# Designing an antibody against thiamine diphosphokinase

The target is thiamine diphosphokinase from Urinicoccus, an enzyme that converts thiamine to thiamine diphosphate. The site spans helices and neighbouring strands and loops, mixing hydrophobic and charged side chains.

Target sequence: MKVAIVSGGQAPPKEFLQQYRDWYIIAADSGVHCLLEAGIDPQQVIGDLDSIDSQDLKILEDKGIKIKSFPKEKDETDTHLCLLEAIRLQAESIHILACFGRRFDQTLAHLALLEIAHDYKITCSLVDQENKVEFLSPGKYQVSKDGYQYLSLVPVTESITVSLYHMKYPLERENLYRKKSQGISNEILDQEGTIKLHKGKAYLIHSNDKKR

Starting antibody Fv: VH: DVQLQESGPSLVKPSQTLSLTCSVTGDSIKNNFWSWIRKFPGNRLEYMGYVGLEGFTEYNPSLKSRISITRDTSKNQYYLDLNSVTTEDTATYYCANGGLKYWGQGTLVTVSA VL: DIVLTQSPATLSVTPGNSVSLSCRASQSVDNVLHWYQQKSHESPRLLIKYASELLSGIPSRFSGSGSGTDFTLSINSVETEDFGMYFCQQNAFFEVTFGGGTKLEIK

Co-folded model of the target and the binder:
């Protein structure tokens, strides 16, 4: 089962959302709005009734789409709760959409969700039009371009020790330091590149330049 | 490879707390959801609730005022506490993983004076 | 609560014949519906997940179909080891419920 979570950040274009039409879709809070505008019905909505637009609430009720709310004393965000539901449903792959933008504190909180999914052994990515963000612990990874120009490793720990093969800037058991902005804007040369993460933890970021 | 085993009393008096332990081997409990289910006389199954990552819990609304599910990751065990039991709580109690694929053997708990 | 209604309550069959067991949900659960077998003095055994996905190690004579509200478990050419209780289970919307069961017994 593939699950898409639509958060309440910057809404992606309607065309971008159409690639998720056949996924199991869970919307967090106001994240339901962009789905309804794109003509896409989520299977579930998690949110506070006060945070969802009244017109969207009426549409959801008319369509029989379930809305689940949690007591405010729970510490988890609605996107975090969507992630827990996707994991409980035993999703094989999770994409979190509309997860970047306006509030930087929420963007940072969304990055932490990648580590939570990793602890449950679930593949999880934050995705928008220009970015795909994943979390890596020590291991060997085969990576493809996935329609992106650049590939970056951003240390989560103070440093990482990594080997990179079949990339524009290859490395052999090199240390990259979080405070030195290393490992940015690499490129996969062939069909696939190889990442061996020997020590530390990192975000793996596929990215494109913004359209001009 | 994952094995679950229930343990606890087979007889509990009305108004007392029913306390059960599930011991898990073959996997660590800290990285999964862990459930309690019961089967009443007459073969009706009822999902009671779960505990997951960081101790997150969700309970069957019919039990919400009486139930607590907790875990101890150092012992690789999780627990059921059901308060204020009546004879209607007589059932076979199962522990199971989050996907309800791996189940314990079940333990019959009788609530009677 | 999402209520799952199983029919028939009891199904008597001669080994070698095929059977179908029904599960109906009071509202749509998409494909988040699973099937279990429970024999006497055993714990439930998961047969089919997500309406139609047969678990590894389960005989191919078992199959599942349906989505939304109407689901079917089929057993092609019942064997003597297949007798017992069968339950459907859904876990959509932060909710888990079981059907009342169908007893499959020898005729």

Antibody residues are marked HC (heavy chain) or LC (light chain), and unmarked residues are the target's; numbering runs sequentially along each chain. All structures and binding effects here are computed, not measured. Each mutant is made from, and compared with, the best design so far.

## CDR-L3, CDR-H1 and CDR-H2

Q: What does tyrosine do in place of LC Phe94?

A: Computed binding goes down. The CDR-L3 phenylalanine lies against Ile46, Lys68, Phe70, Leu81 and Glu85, and its backbone hydrogen-bonds to Glu85. The mutant cannot be placed reliably, but a hydroxyl may be unwelcome in this partly hydrophobic patch.

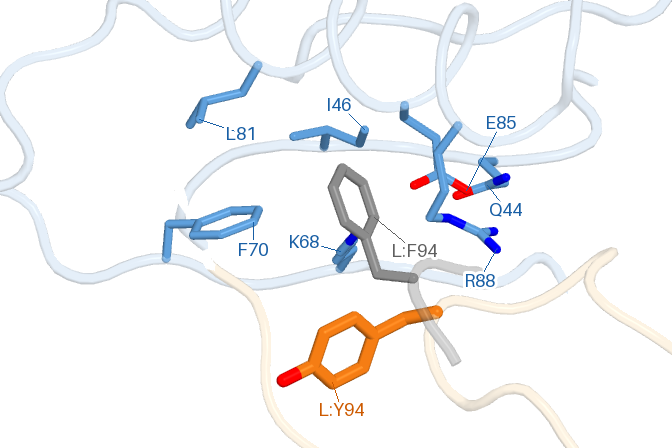
Tyrosine (orange) in place of LC Phe94 (gray), with target residues including Ile46, Phe70 and Glu85 in blue. These views use one predicted model apiece and draw its polar contacts as dashes; the text follows the consensus of the predictions, so the two can differ.

Q: How about methionine in place of HC Asn32?

A: The substitution is predicted to be deleterious. Both residues only graze Tyr120 from CDR-H1, so the contacts do not explain the loss.

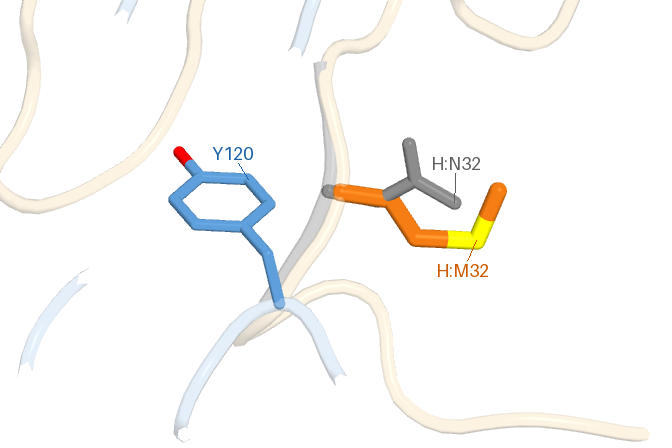
Methionine in place of HC Asn32, with Tyr120.

Q: And tryptophan in place of HC Tyr50?

A: The modelled interface improves, and this mutant becomes the best design so far. Both CDR-H2 rings rest on Arg88, but the broader indole probably offers more surface for packing and cation–π attraction. LC Asn91 also gains a hydrogen bond to the Arg88 backbone, although some packing elsewhere is lost.

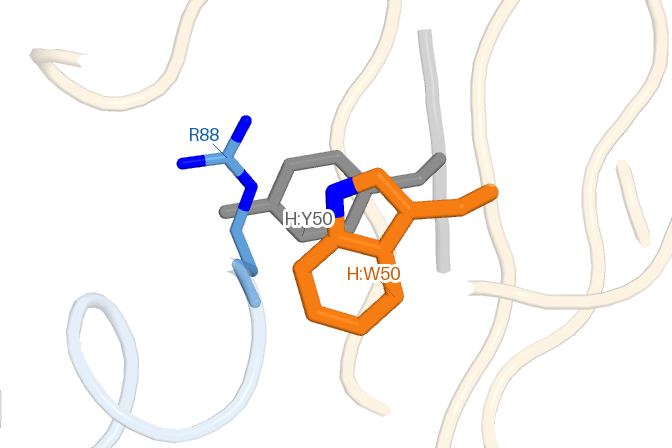
Tryptophan in place of HC Tyr50, with Arg88.

## Around Tyr24 and Gln90

Q: With HC Trp50 carried forward, what does leucine do in place of LC Asp30?

A: The predicted effect is negative. The CDR-L1 aspartate touches Tyr24 and Gln43, while leucine keeps only Tyr24. Despite gains on the heavy chain, LC Val32 loses its packing on Tyr24 and Leu89, and LC Phe93 loses its backbone hydrogen bond to Glu85.

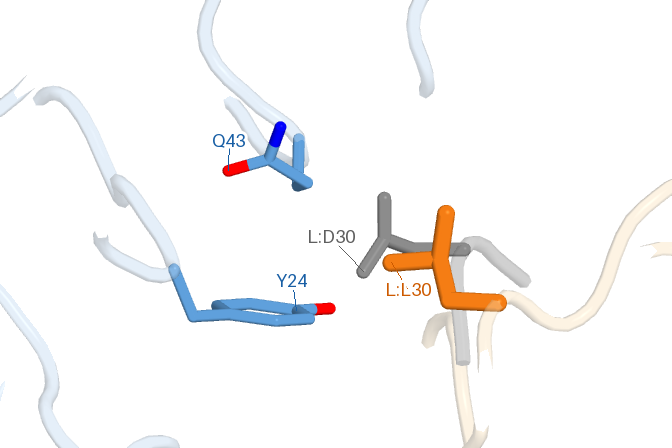
Leucine in place of LC Asp30, with Tyr24 and Gln43.

Q: What happens with tyrosine in place of HC Gly99?

A: Computed binding goes down. Glycine in CDR-H3 merely brushes Gln90, whereas tyrosine packs against Arg88 and Gln90 and hydrogen-bonds to the Ile87 backbone. These added contacts do not account for the decline; the loop may need glycine's backbone freedom.

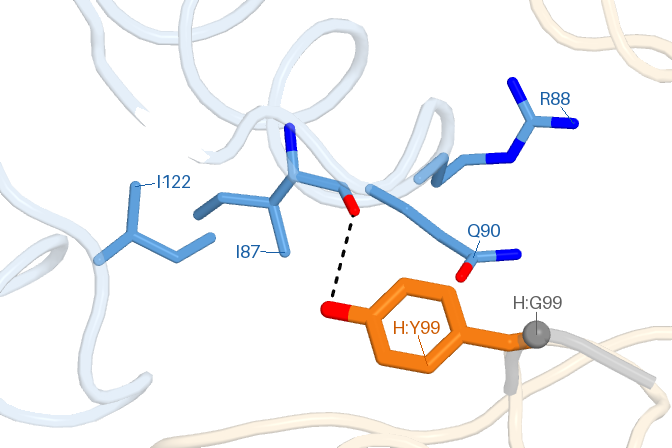
Tyrosine in place of HC Gly99, with Ile87, Arg88 and Gln90.

Q: How does methionine fare in place of LC Asp30?

A: This mutant is expected to be a weaker binder. Methionine retains both Tyr24 and Gln43, but as with leucine, LC Val32 leaves Leu89 and the bond from LC Phe93 to Glu85 disappears. A short, polar residue here may help seat the neighbouring light-chain contacts.

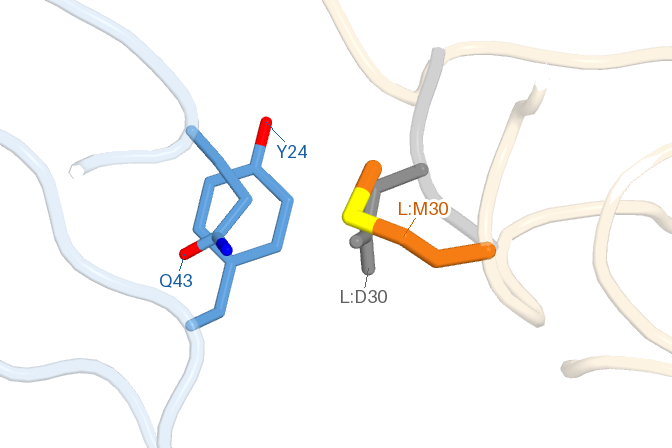
Methionine in place of LC Asp30, with Tyr24 and Gln43.

Q: What about tyrosine in place of LC Ala92?

A: The modelled interface deteriorates sharply. This CDR-L3 alanine makes only glancing contact with Tyr24, Gln44, Glu85 and Leu89, and the mutant has no dependable binding pose. With neighbours all around, the gap is probably too small for a ring.

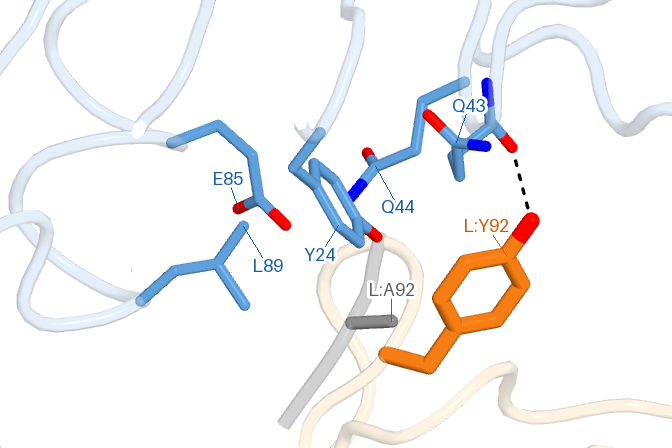
Tyrosine in place of LC Ala92, with Tyr24, Gln44, Glu85 and Leu89.

## The Tyr120 edge and the other loops

Q: What does isoleucine do in place of HC Leu53?

A: The substitution is predicted to be neutral, so leucine stays. Both isomers pack against Asp119 and Tyr120 from CDR-H2 and keep a backbone hydrogen bond to Tyr120. Branching appears to matter little here.

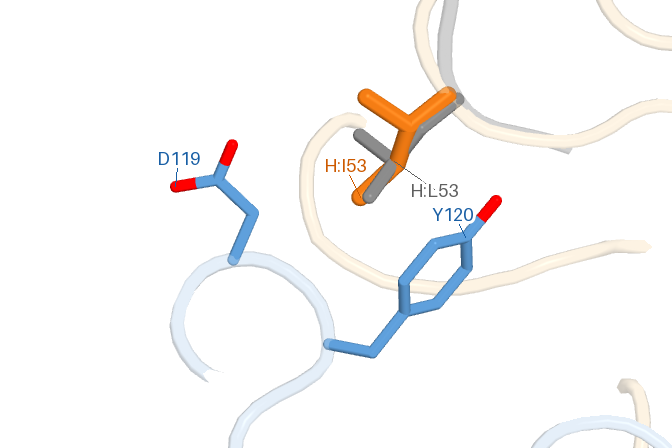
Isoleucine in place of HC Leu53, with Asp119 and Tyr120.

Q: And threonine in place of HC Gly99?

A: Computed binding goes down steeply. Threonine packs against Gln90 where glycine only grazes it, but LC Asn91 loses its hydrogen bond to the Arg88 backbone. Threonine fares worse than the larger tyrosine, suggesting that loop conformation matters more than bulk alone.

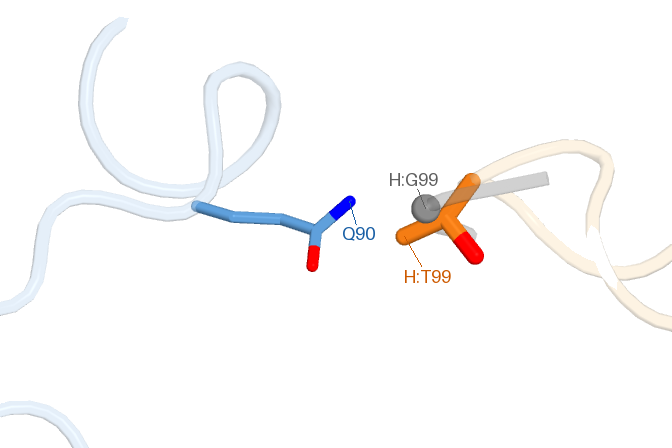
Threonine in place of HC Gly99, with Gln90.

Q: What happens with serine in place of HC Leu53?

A: Computed binding is about the same, and leucine is retained. Serine gives up packing on Asp119 but keeps its Tyr120 contacts and adds a side-chain hydrogen bond there. That gain may be offset as HC Glu54 comes close to the similarly charged Asp119.

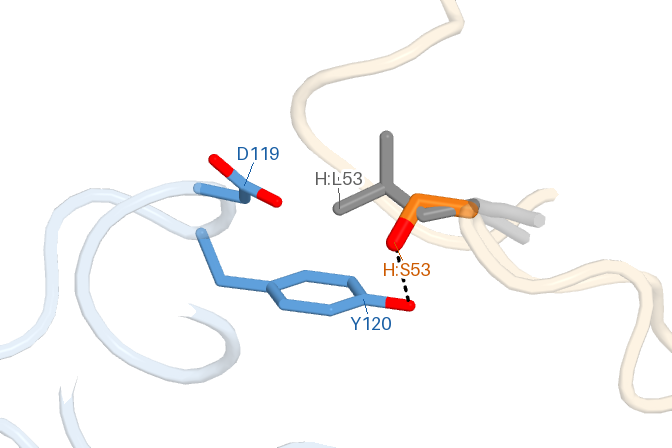
Serine in place of HC Leu53, with Asp119 and Tyr120.

Q: How about tryptophan in place of LC Val32?

A: The mutant is expected to be a much weaker binder. Valine in CDR-L1 sits against Tyr24 and Leu89, whereas the tryptophan version yields no trustworthy complex. The indole likely overfills a spot suited to a compact hydrophobic group.

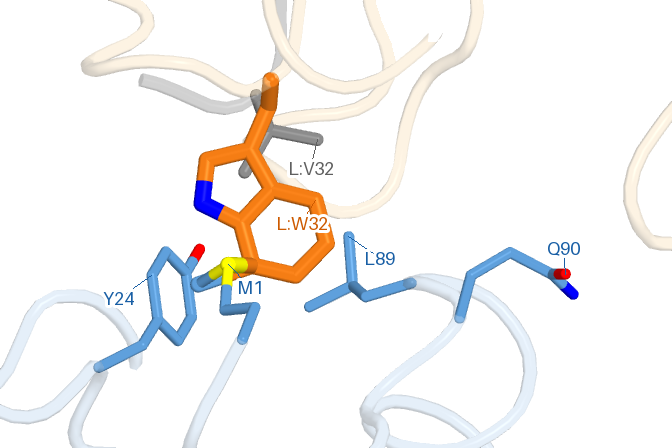
Tryptophan in place of LC Val32, with Tyr24 and Leu89.

Q: What does asparagine do in place of LC Phe94?

A: The predicted effect is strongly negative. Again the mutant's pose is uncertain, but a small amide could hardly replace the ring's packing on Ile46, Phe70 and Leu81. Together with the milder tyrosine result, this suggests a need for a large, nonpolar side chain.

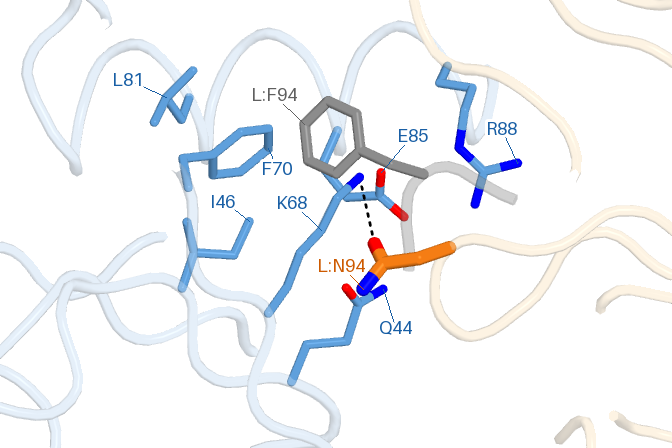
Asparagine in place of LC Phe94, with Ile46, Phe70 and Leu81.

Q: And alanine in place of HC Gly98?

A: The substitution is predicted to be highly deleterious. Either CDR-H3 residue only skims Gln90, and contacts elsewhere show both gains and losses, leaving the large drop unexplained. Even a methyl group may disturb the shape of this short loop.

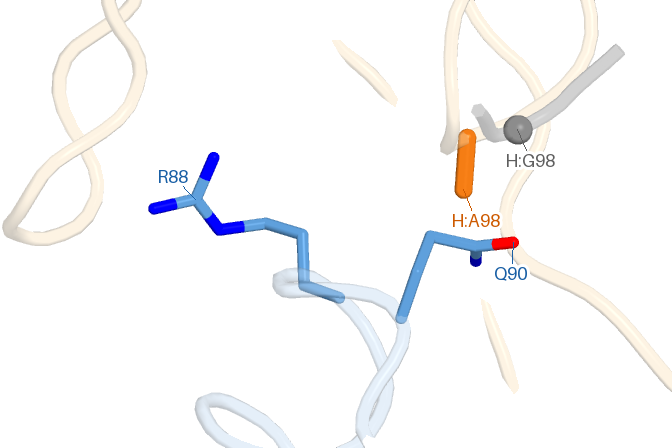
Alanine in place of HC Gly98, with Arg88 and Gln90.

Q: How does arginine fare in place of HC Leu53?

A: Computed binding goes down. Arginine preserves leucine's contacts and adds a salt bridge to Asp119, so the contacts offer no obvious cause. Perhaps the bridge does not repay the cost of desolvating and immobilising a long, charged side chain.

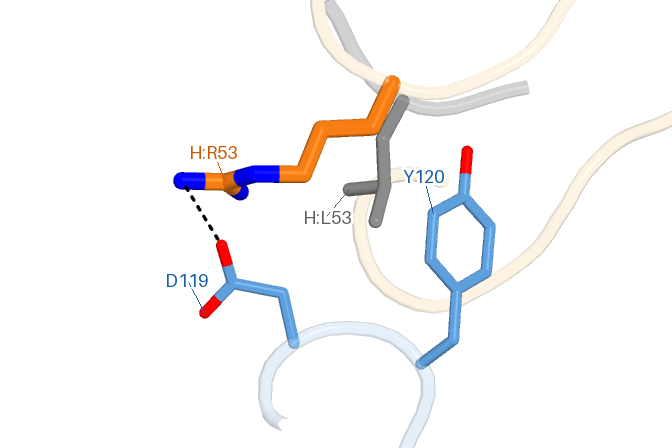
Arginine in place of HC Leu53, with Asp119 and Tyr120.

## CDR-L3 beside Arg88 and Leu89

Q: What happens with phenylalanine in place of LC Asn91?

A: Computed binding goes up, making this the best design so far. Asparagine's side-chain hydrogen bond to the Arg88 backbone is lost, but the position's own backbone still bonds to Arg88, and the ring now packs against Leu89. Covering that hydrophobic leucine is probably worth more than the polar contact.

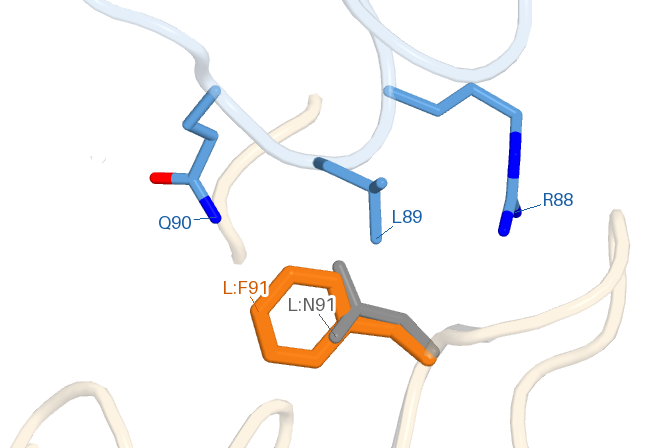
Phenylalanine in place of LC Asn91, with Arg88 and Leu89.

Q: With LC Phe91 carried forward, what does tyrosine do in its place?

A: The modelled interface deteriorates. Tyrosine makes the same contacts with Arg88 and Leu89, while HC Asn31 loses a hydrogen bond to the Asp119 backbone. The hydroxyl gains no bond to the target and may shift the fit.

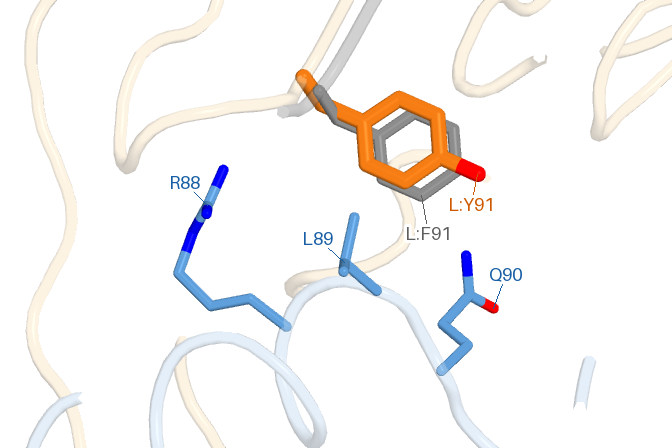
Tyrosine in place of LC Phe91, with Arg88 and Leu89.

Q: What about glutamine in place of LC Phe91?

A: The predicted effect is negative, and large. Glutamine hydrogen-bonds to the Arg88 backbone but loses both the Leu89 packing and the bond from its own backbone. Contacts with Asp119 and Leu84 also fall away elsewhere. The position seems to prefer a nonpolar ring to an amide.

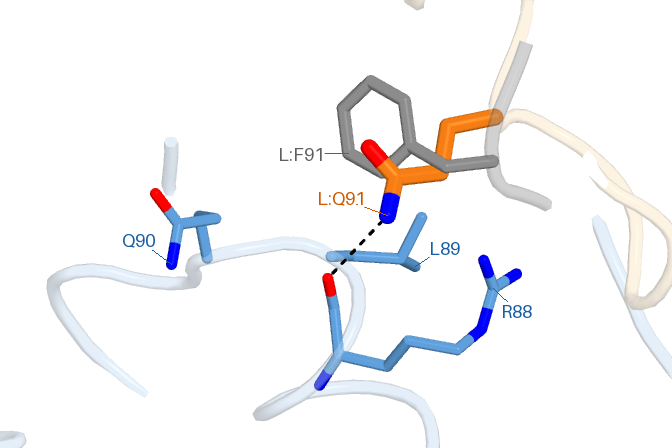
Glutamine in place of LC Phe91, with Arg88 and Leu89.

## What this target wants

The best design overall combines tryptophan in place of HC Tyr50 with phenylalanine in place of LC Asn91. It is expected to be a much stronger binder than the start, though confidence in its modelled interface is moderate.

Final sequence: VH: DVQLQESGPSLVKPSQTLSLTCSVTGDSIKNNFWSWIRKFPGNRLEYMGWVGLEGFTEYNPSLKSRISITRDTSKNQYYLDLNSVTTEDTATYYCANGGLKYWGQGTLVTVSA VL: DIVLTQSPATLSVTPGNSVSLSCRASQSVDNVLHWYQQKSHESPRLLIKYASELLSGIPSRFSGSGSGTDFTLSINSVETEDFGMYFCQQFAFFEVTFGGGTKLEIK

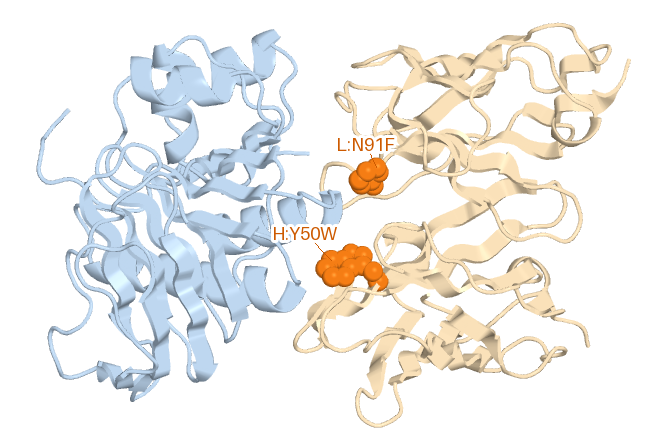
The final complex, with the target pale blue, the antibody pale orange and the substituted side chains as orange spheres.

The predictions favor aromatic side chains around the helix bearing Glu85, Arg88 and Leu89: tryptophan at HC 50 against Arg88, phenylalanine at LC 91 against Leu89, and phenylalanine at LC 94 against Ile46, Phe70 and Leu84. The backbones of LC Phe91, Phe93 and Phe94 add hydrogen bonds to Arg88 and Glu85.

Around this core, they favor compact residues at LC Val32 and LC Ala92, aspartate at LC 30, asparagine at HC 32, and glycine at HC 98 and 99. HC 53 accepts leucine, isoleucine or serine, each keeping the backbone bond to Tyr120.

By the same predictions, avoid hydroxyls or amides at LC 91 and 94, large rings at LC 32 and 92, hydrophobic replacements at LC 30, arginine at HC 53, and added side chains on the CDR-H3 glycines, even when they make new contacts.